The binder covers a patch of a DUF6883 domain-containing protein from Bacillota where a loop presents a methionine and a phenylalanine, and nearby helices and strands supply lysines and arginines. The starting design is a 69-residue minibinder. Every structure and binding outcome described here is computed rather than measured.

Target sequence: MIYYKRHTGKLLPQKTAEQPNWVQWTHHSEGKTHCEECLRLDGCWFQEEKAPPCPHHPFCHCTLDLIPYAVVFGNVSVYSDYGKFDPYLFNTTGLQTHNKEKLFKEWGYTVDDARWLQAEIERQGRERYLSGQYELGKLNMFGQRINIRVTIPRKDGFGDISFVTGWMVKPNGQIKLNTPYGGK

Starting binder: MDEELLKELLREFEEFTNKHRKKMREIAEEEGGIDEMNAYAIIEGYYFDFEYNLEKDEFTLKSIEERRR

A model of the two together, with the target as the first chain:
Amino acid sequence: MIYYKRHTGKLLPQKTAEQPNWVQWTHHSEGKTHCEECLRLDGCWFQEEKAPPCPHHPFCHCTLDLIPYAVVFGNVSVYSDYGKFDPYLFNTTGLQTHNKEKLFKEWGYTVDDARWLQAEIERQGRERYLSGQYELGKLNMFGQRINIRVTIPRKDGFGDISFVTGWMVKPNGQIKLNTPYGGK
Amino acid sequence: MDEELLKELLREFEEFTNKHRKKMREIAEEEGGIDEMNAYAIIEGYYFDFEYNLEKDEFTLKSIEERRR
């Protein structure tokens, strides 16, 4: 039932394995240098050992503030717009890369699978984010990205397919899908 | 949220997007953006959730949320 994280004592008791610390990036905007990238991190949650480097640059006044795992677990929202699957992934008109739809079709997936694929990617995204199975992606004016590998079965035969999904980390525990195929 | 606050926040969003349009377009071009690209900003203690469409060169505001302290 009880989890105890060594040296923190901040983890809530549970039956499952040791829980890592989580942190919120907090931007302290008191009249300092204006860094748009630091601003994009404000309010974003990360596993402590998987957070962007803090400070982000010299004279950065941001902090990584501990938050209870129960707050993270209870408030994380992992979601996507259906448009990322239909028409973006499966009804590609005007796409810059035509290989995404072709790849999924080779694996046996069509637009008829779009709802299932959306749900499965969201499910795995949540599981892997909460377990720290993500890699930091680009940080720019659009925000901080993370990359999460997902695994789905082949429908054209036996076995599985693994590929990288791309996500935006947003304030207050929100993780929004940027693309169902391809990290940044 | 009262009507006057909302009007002020929408004006702030327009100013923000006008100021940063060129830079955000350049990033989108570098990344090969072909769909709405998710973004957000912090303006006056609020989180603005929005999208940028490279083909249309348009920003679409999705939501405004008060920043928690």

Edits always refer to the binder. Each variant is made from and compared with the running best, initially the starting design.

## Variant 1: A39I, Y40F, Y47F

Binder Ala39 touches target Phe142, Tyr40 lies against target Arg40, Lys170 and Pro171, and Tyr47 hydrogen-bonds to target Asp42. With these edits in place, predicted binding is far worse. No reliable complex emerges. Crowding at position 39 or loss of the tyrosine hydroxyls could be responsible.

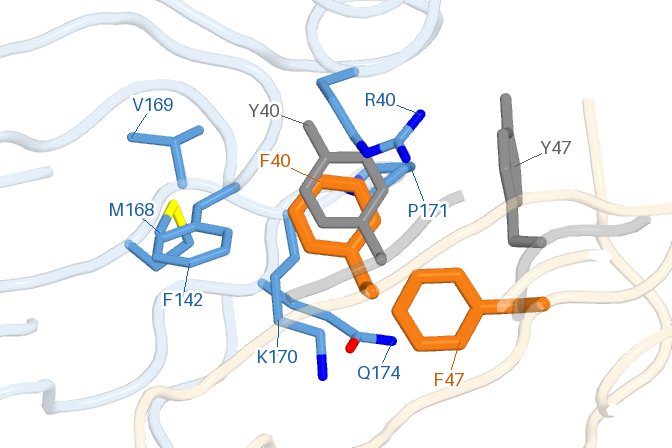
Y40F and Y47F near target Arg40, Lys170 and Pro171, with old side chains gray, new ones orange and target residues blue. Only one of the repeated predictions is pictured each time, with dashes for its possible hydrogen bonds; only those that persist from model to model count as bonds in the text.

## Variant 2: N38Y, D49Y

Binder Asn38 hydrogen-bonds to target Lys176, Asn178 and the Leu177 backbone, while Asp49 forms a salt bridge with target Lys170. Relative to the running best, modelled binding deteriorates sharply. Tyr38 hydrogen-bonds to target Asp81 and Tyr49 to target Gln174, but these bonds apparently cannot replace the original network and charge pair.

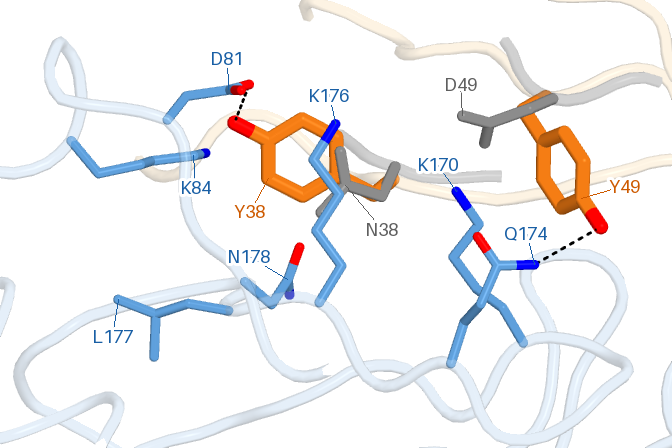
N38Y and D49Y beside target Asp81, Lys170, Gln174 and Lys176.

## Variant 3: K23F, M37I

Binder Lys23 and Met37 rest against target Met141 and Phe142, respectively. In this binder, the edits greatly reduce predicted binding. The variant cannot be placed reliably, so contacts offer no explanation.

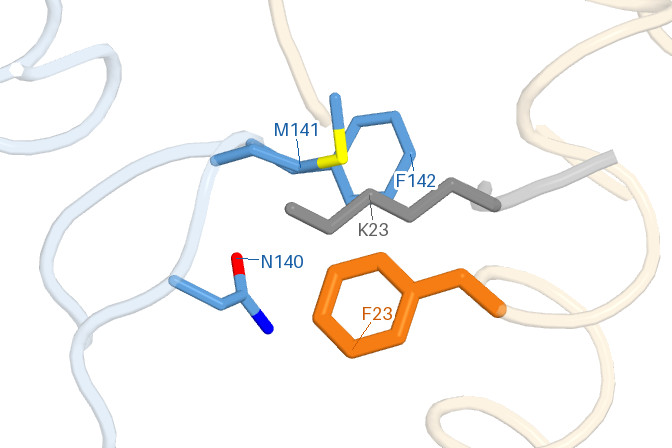
K23F beside target Asn140, Met141 and Phe142.

## Variant 4: M24I, D35E, R67L

Binder Met24 touches target Met141 and Phe142, while Asp35 and Arg67 form salt bridges with target Lys84 and Asp42, respectively. The variant is dropped, as it is predicted to bind far worse. Its placement is uncertain. Leucine cannot preserve arginine's charge pair, though either subtler edit could also matter.

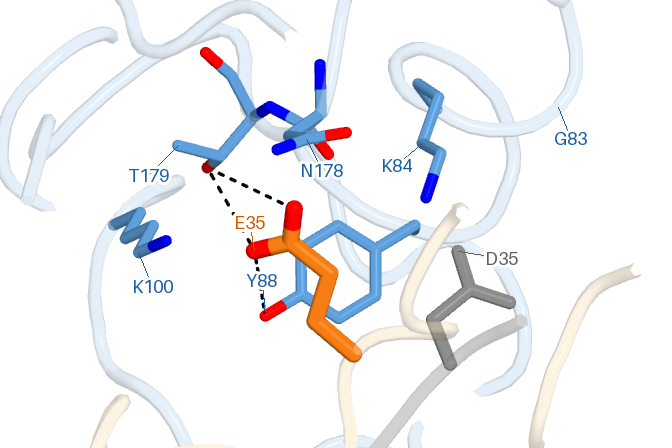
D35E near target Lys84 and Tyr88.

## Variant 5: K23A, N38Q, D49Y

Binder Lys23 meets target Met141, Asn38 bonds to target Lys176 through Asn178, and Asp49 pairs with target Lys170. All told, the variant is expected to bind much more weakly. It yields no dependable structure. Sharing D49Y with variant 2 makes the lost charge a suspect, but neither variant isolates it.

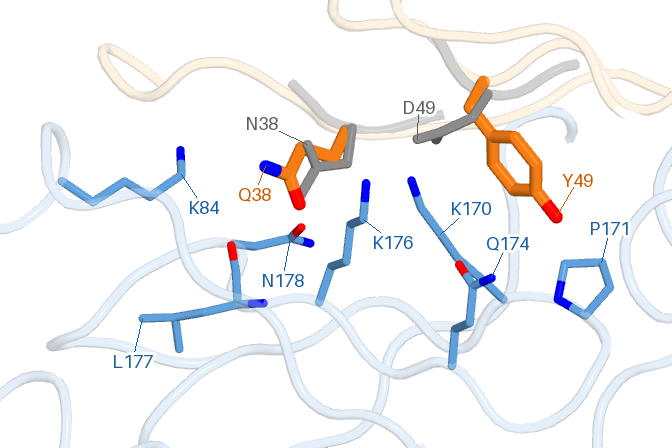
N38Q and D49Y near target Lys170, Lys176 and Asn178.

## Variant 6: E31L, D35T

Binder Glu31 hydrogen-bonds to target Asn140 and pairs with target Arg145, while Asp35 pairs with target Lys84. With these edits, the modelled complex seems far more loosely bound. Its geometry is unresolved, but removing two acids that face basic residues plausibly costs attraction.

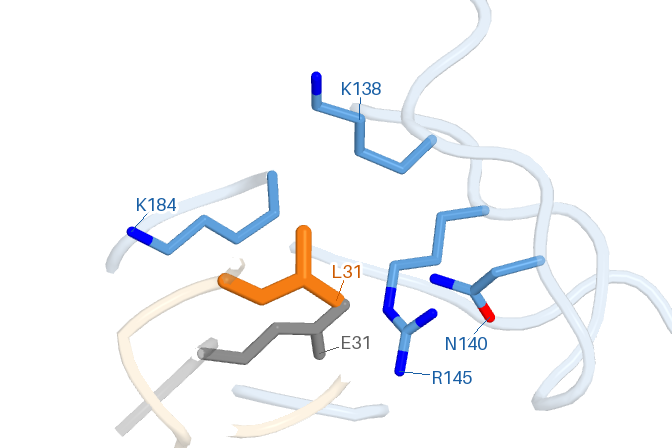
E31L near target Asn140, Arg145 and Lys184.

## Variant 7: I34E, I42Y

Binder Ile34, in a loop, touches target Tyr88, and Ile42, in the first strand, touches target Leu39 and Asp42. With these edits in place, the binder is predicted to bind better, and it becomes the running best.

Glu34 forms a salt bridge with target Lys184, whereas Tyr42 finds no lasting partner. Binder Tyr40 also gains contact with target Met168, and binder Arg69 pairs with target Asp42, which loses its hydrogen bond to binder Tyr47. The added charge pairs may explain the gain, although the two edits cannot be separated.

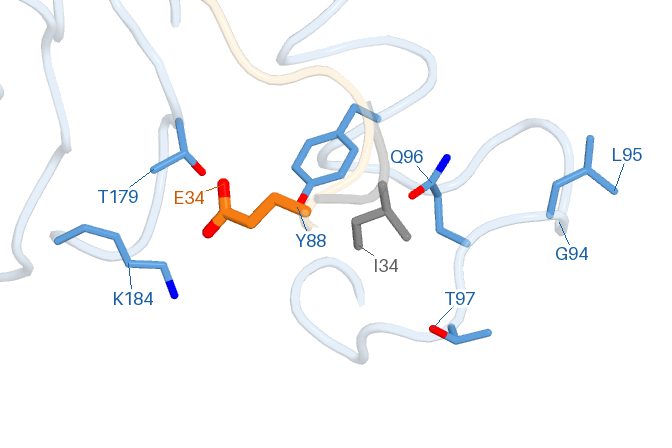
I34E near target Tyr88 and Lys184.

## Variant 8: E51Q, K62M

Binder Glu51 sits near the like-charged target Asp81, and Lys62 has no consistent target contact. Against the new running best, predicted binding deteriorates. Gln51 hydrogen-bonds to target Asp81, and Met62 stays unengaged. This apparently favorable exchange does not explain the loss.

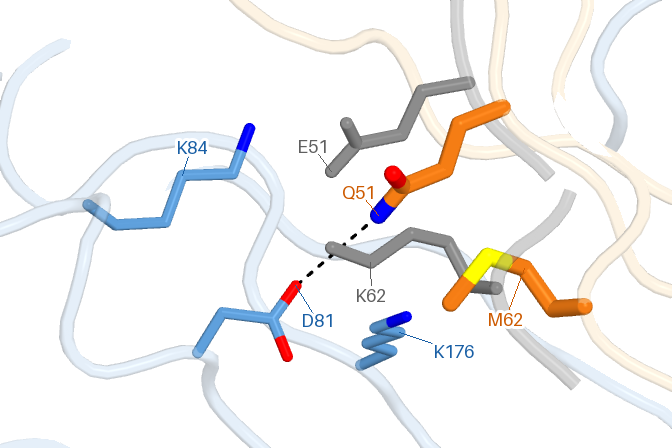
E51Q and K62M, shown with target Asp81, Lys84 and Lys176.

## Variant 9: A39G, D49S, E65R

Binder Ala39 touches target Phe142, Asp49 pairs with target Lys170, and Glu65 has no regular partner on the target. These edits sharply reduce computed binding. No trustworthy arrangement is found. Glycine may loosen the strand, and serine gives up the salt bridge.

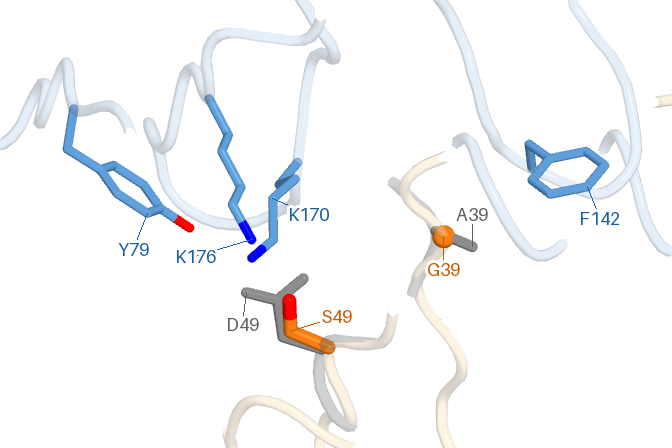
A39G and D49S, overlaid on the earlier design's pose, near target Phe142 and Lys170.

## Variant 10: H20W, N38L, D49T

Binder His20 lies against target Glu36 and Met141, Asn38 bonds to target Leu177 and Asn178, and Asp49 pairs with target Lys170. This variant is discarded, with far worse predicted binding. Its contacts cannot be assigned, but lost polar pairings or tryptophan's bulk are possible causes.

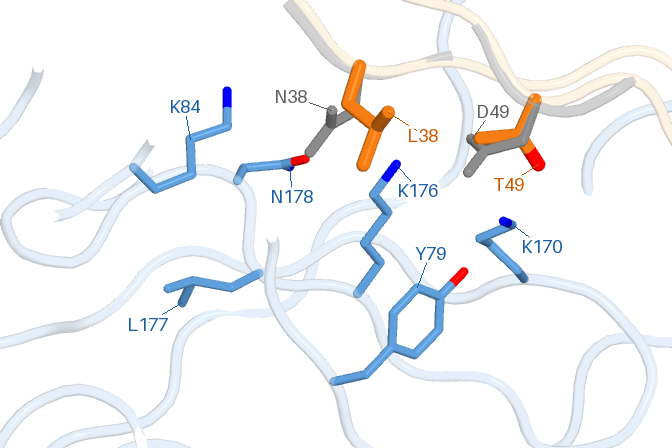
N38L and D49T, overlaid on the earlier design's pose, near target Lys170, Lys176 and Asn178.

## Variant 11: E26N, M37T, R68K

Binder Glu26 makes no sustained target contact, Met37 meets target Phe142, and Arg68 grazes target Asn172. Overall, the variant is predicted to bind more weakly. Thr37 still reaches target Phe142, while Asn26 and Lys68 hold no contacts. Binder Tyr40 loses a hydrogen bond to the target Val169 backbone, though polar contacts appear elsewhere. Threonine may cover the aromatic ring less well than methionine.

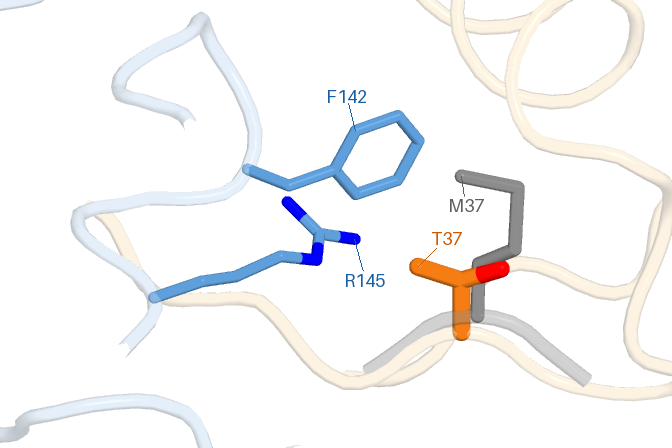
M37T beside target Phe142 and Arg145.

## Variant 12: I27M, M37W

Binder Ile27, on the helix, covers target Asn140, Met141 and Phe142, and Met37 touches the same phenylalanine. With these edits, the computed complex seems much more loosely bound. Both positions keep their partners, and Trp37 adds target Arg145, so the contacts leave the decline unexplained.

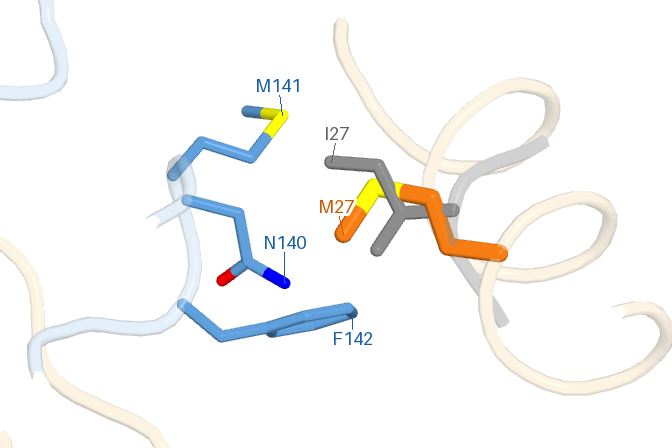
I27M against target Asn140, Met141 and Phe142.

## Variant 13: N38D, Y40W, R69L

Binder Asn38 bonds to target Leu177 and Asn178, Tyr40 lies among target Arg40, Met168, Lys170 and Pro171, and Arg69 pairs with target Asp42. With these edits in place, predicted binding is far better, and all three join the running best.

Asp38 forms salt bridges with target Lys84 and Lys176, despite the nearby target Asp81. Trp40 keeps tyrosine's packing partners and adds target Cys44, while Leu69 touches target Gly43. Binder Phe16 now meets target Arg40 and Met141, and binder Tyr42 reaches target Leu39. Better charge matching and broader packing probably contribute, but no single edit can be credited.

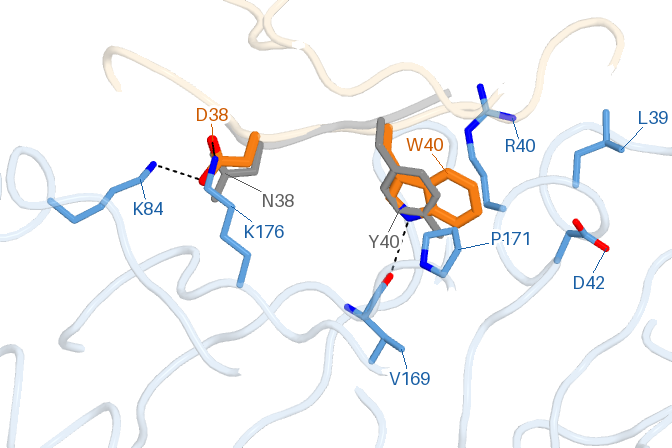
Y40W and N38D near target Arg40, Lys84, Pro171 and Lys176.

## Variant 14: M24L, A39W, R67H

Binder Met24 and Ala39 both touch target Phe142, while Arg67 pairs with target Asp42 and bonds to the target His27 backbone. Relative to the running best, expected binding falls steeply. No convincing bound structure results. Tryptophan may not fit alanine's space, and histidine is shorter than arginine and mostly uncharged.

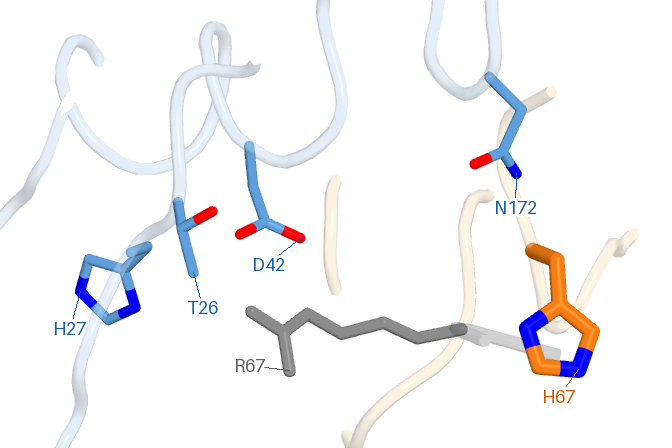
R67H, overlaid on the earlier design's pose, near target His27 and Asp42.

## Variant 15: M24E, A39L

Binder Met24 covers target Met141 and Phe142, and Ala39 adjoins the latter. These edits greatly reduce predicted binding. The binder shifts: Glu24 engages target Asn140 and Arg145, both new residues touch target Phe142, and binder positions 24 and 27 lose target Met141. Added charge and bulk probably disturb the fit around this hydrophobic loop.

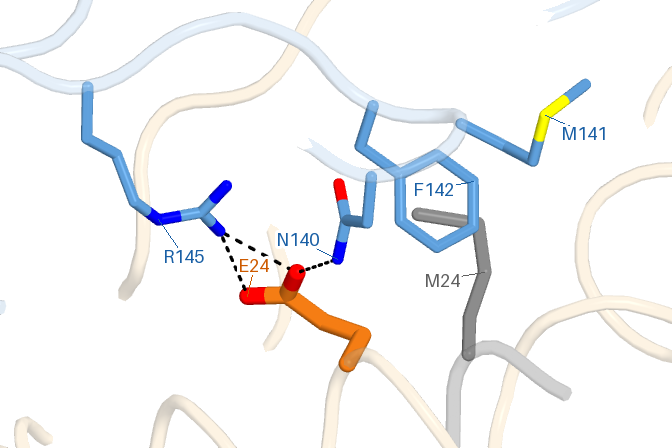
M24E near target Asn140, Met141, Phe142 and Arg145.

## What this target wants

The best design by prediction is variant 13, which carries I34E, N38D, Y40W, I42Y and R69L and is expected to bind far better than the start.

Final binder: MDEELLKELLREFEEFTNKHRKKMREIAEEEGGEDEMDAWAYIEGYYFDFEYNLEKDEFTLKSIEERRL

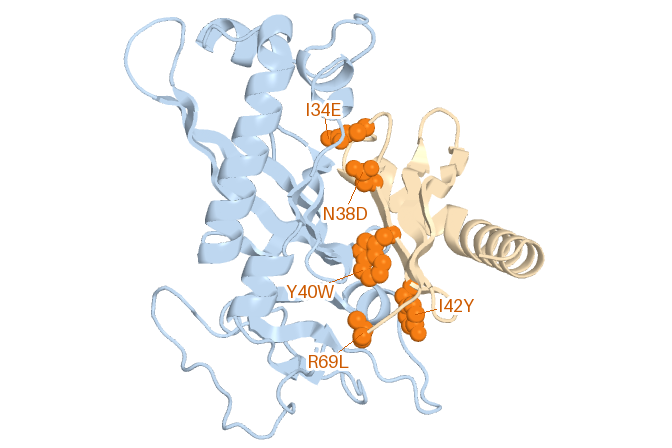
The final complex, with the target pale blue, the binder pale orange and side chains that differ from the start as orange spheres.

The predictions favor a close nonpolar fit around target Met141 and Phe142, supplied by binder Phe16, Met24, Ile27, Met37, Tyr52 and a small Ala39. They also favor a large aromatic at binder position 40, against target Arg40, Cys44, Met168 and Pro171.

Around this packing, the preferred design matches charges. Binder Glu31 faces target Arg145, Asp38 faces target Lys84 and Lys176, Asp49 faces target Lys170, and Arg67 faces target Asp42.

The predictions argue against removing the charges at binder positions 31, 49 and 67, or reshaping positions 24, 37 and 39, even with other hydrophobic residues. Because every variant combines edits, these position-by-position preferences remain inferences.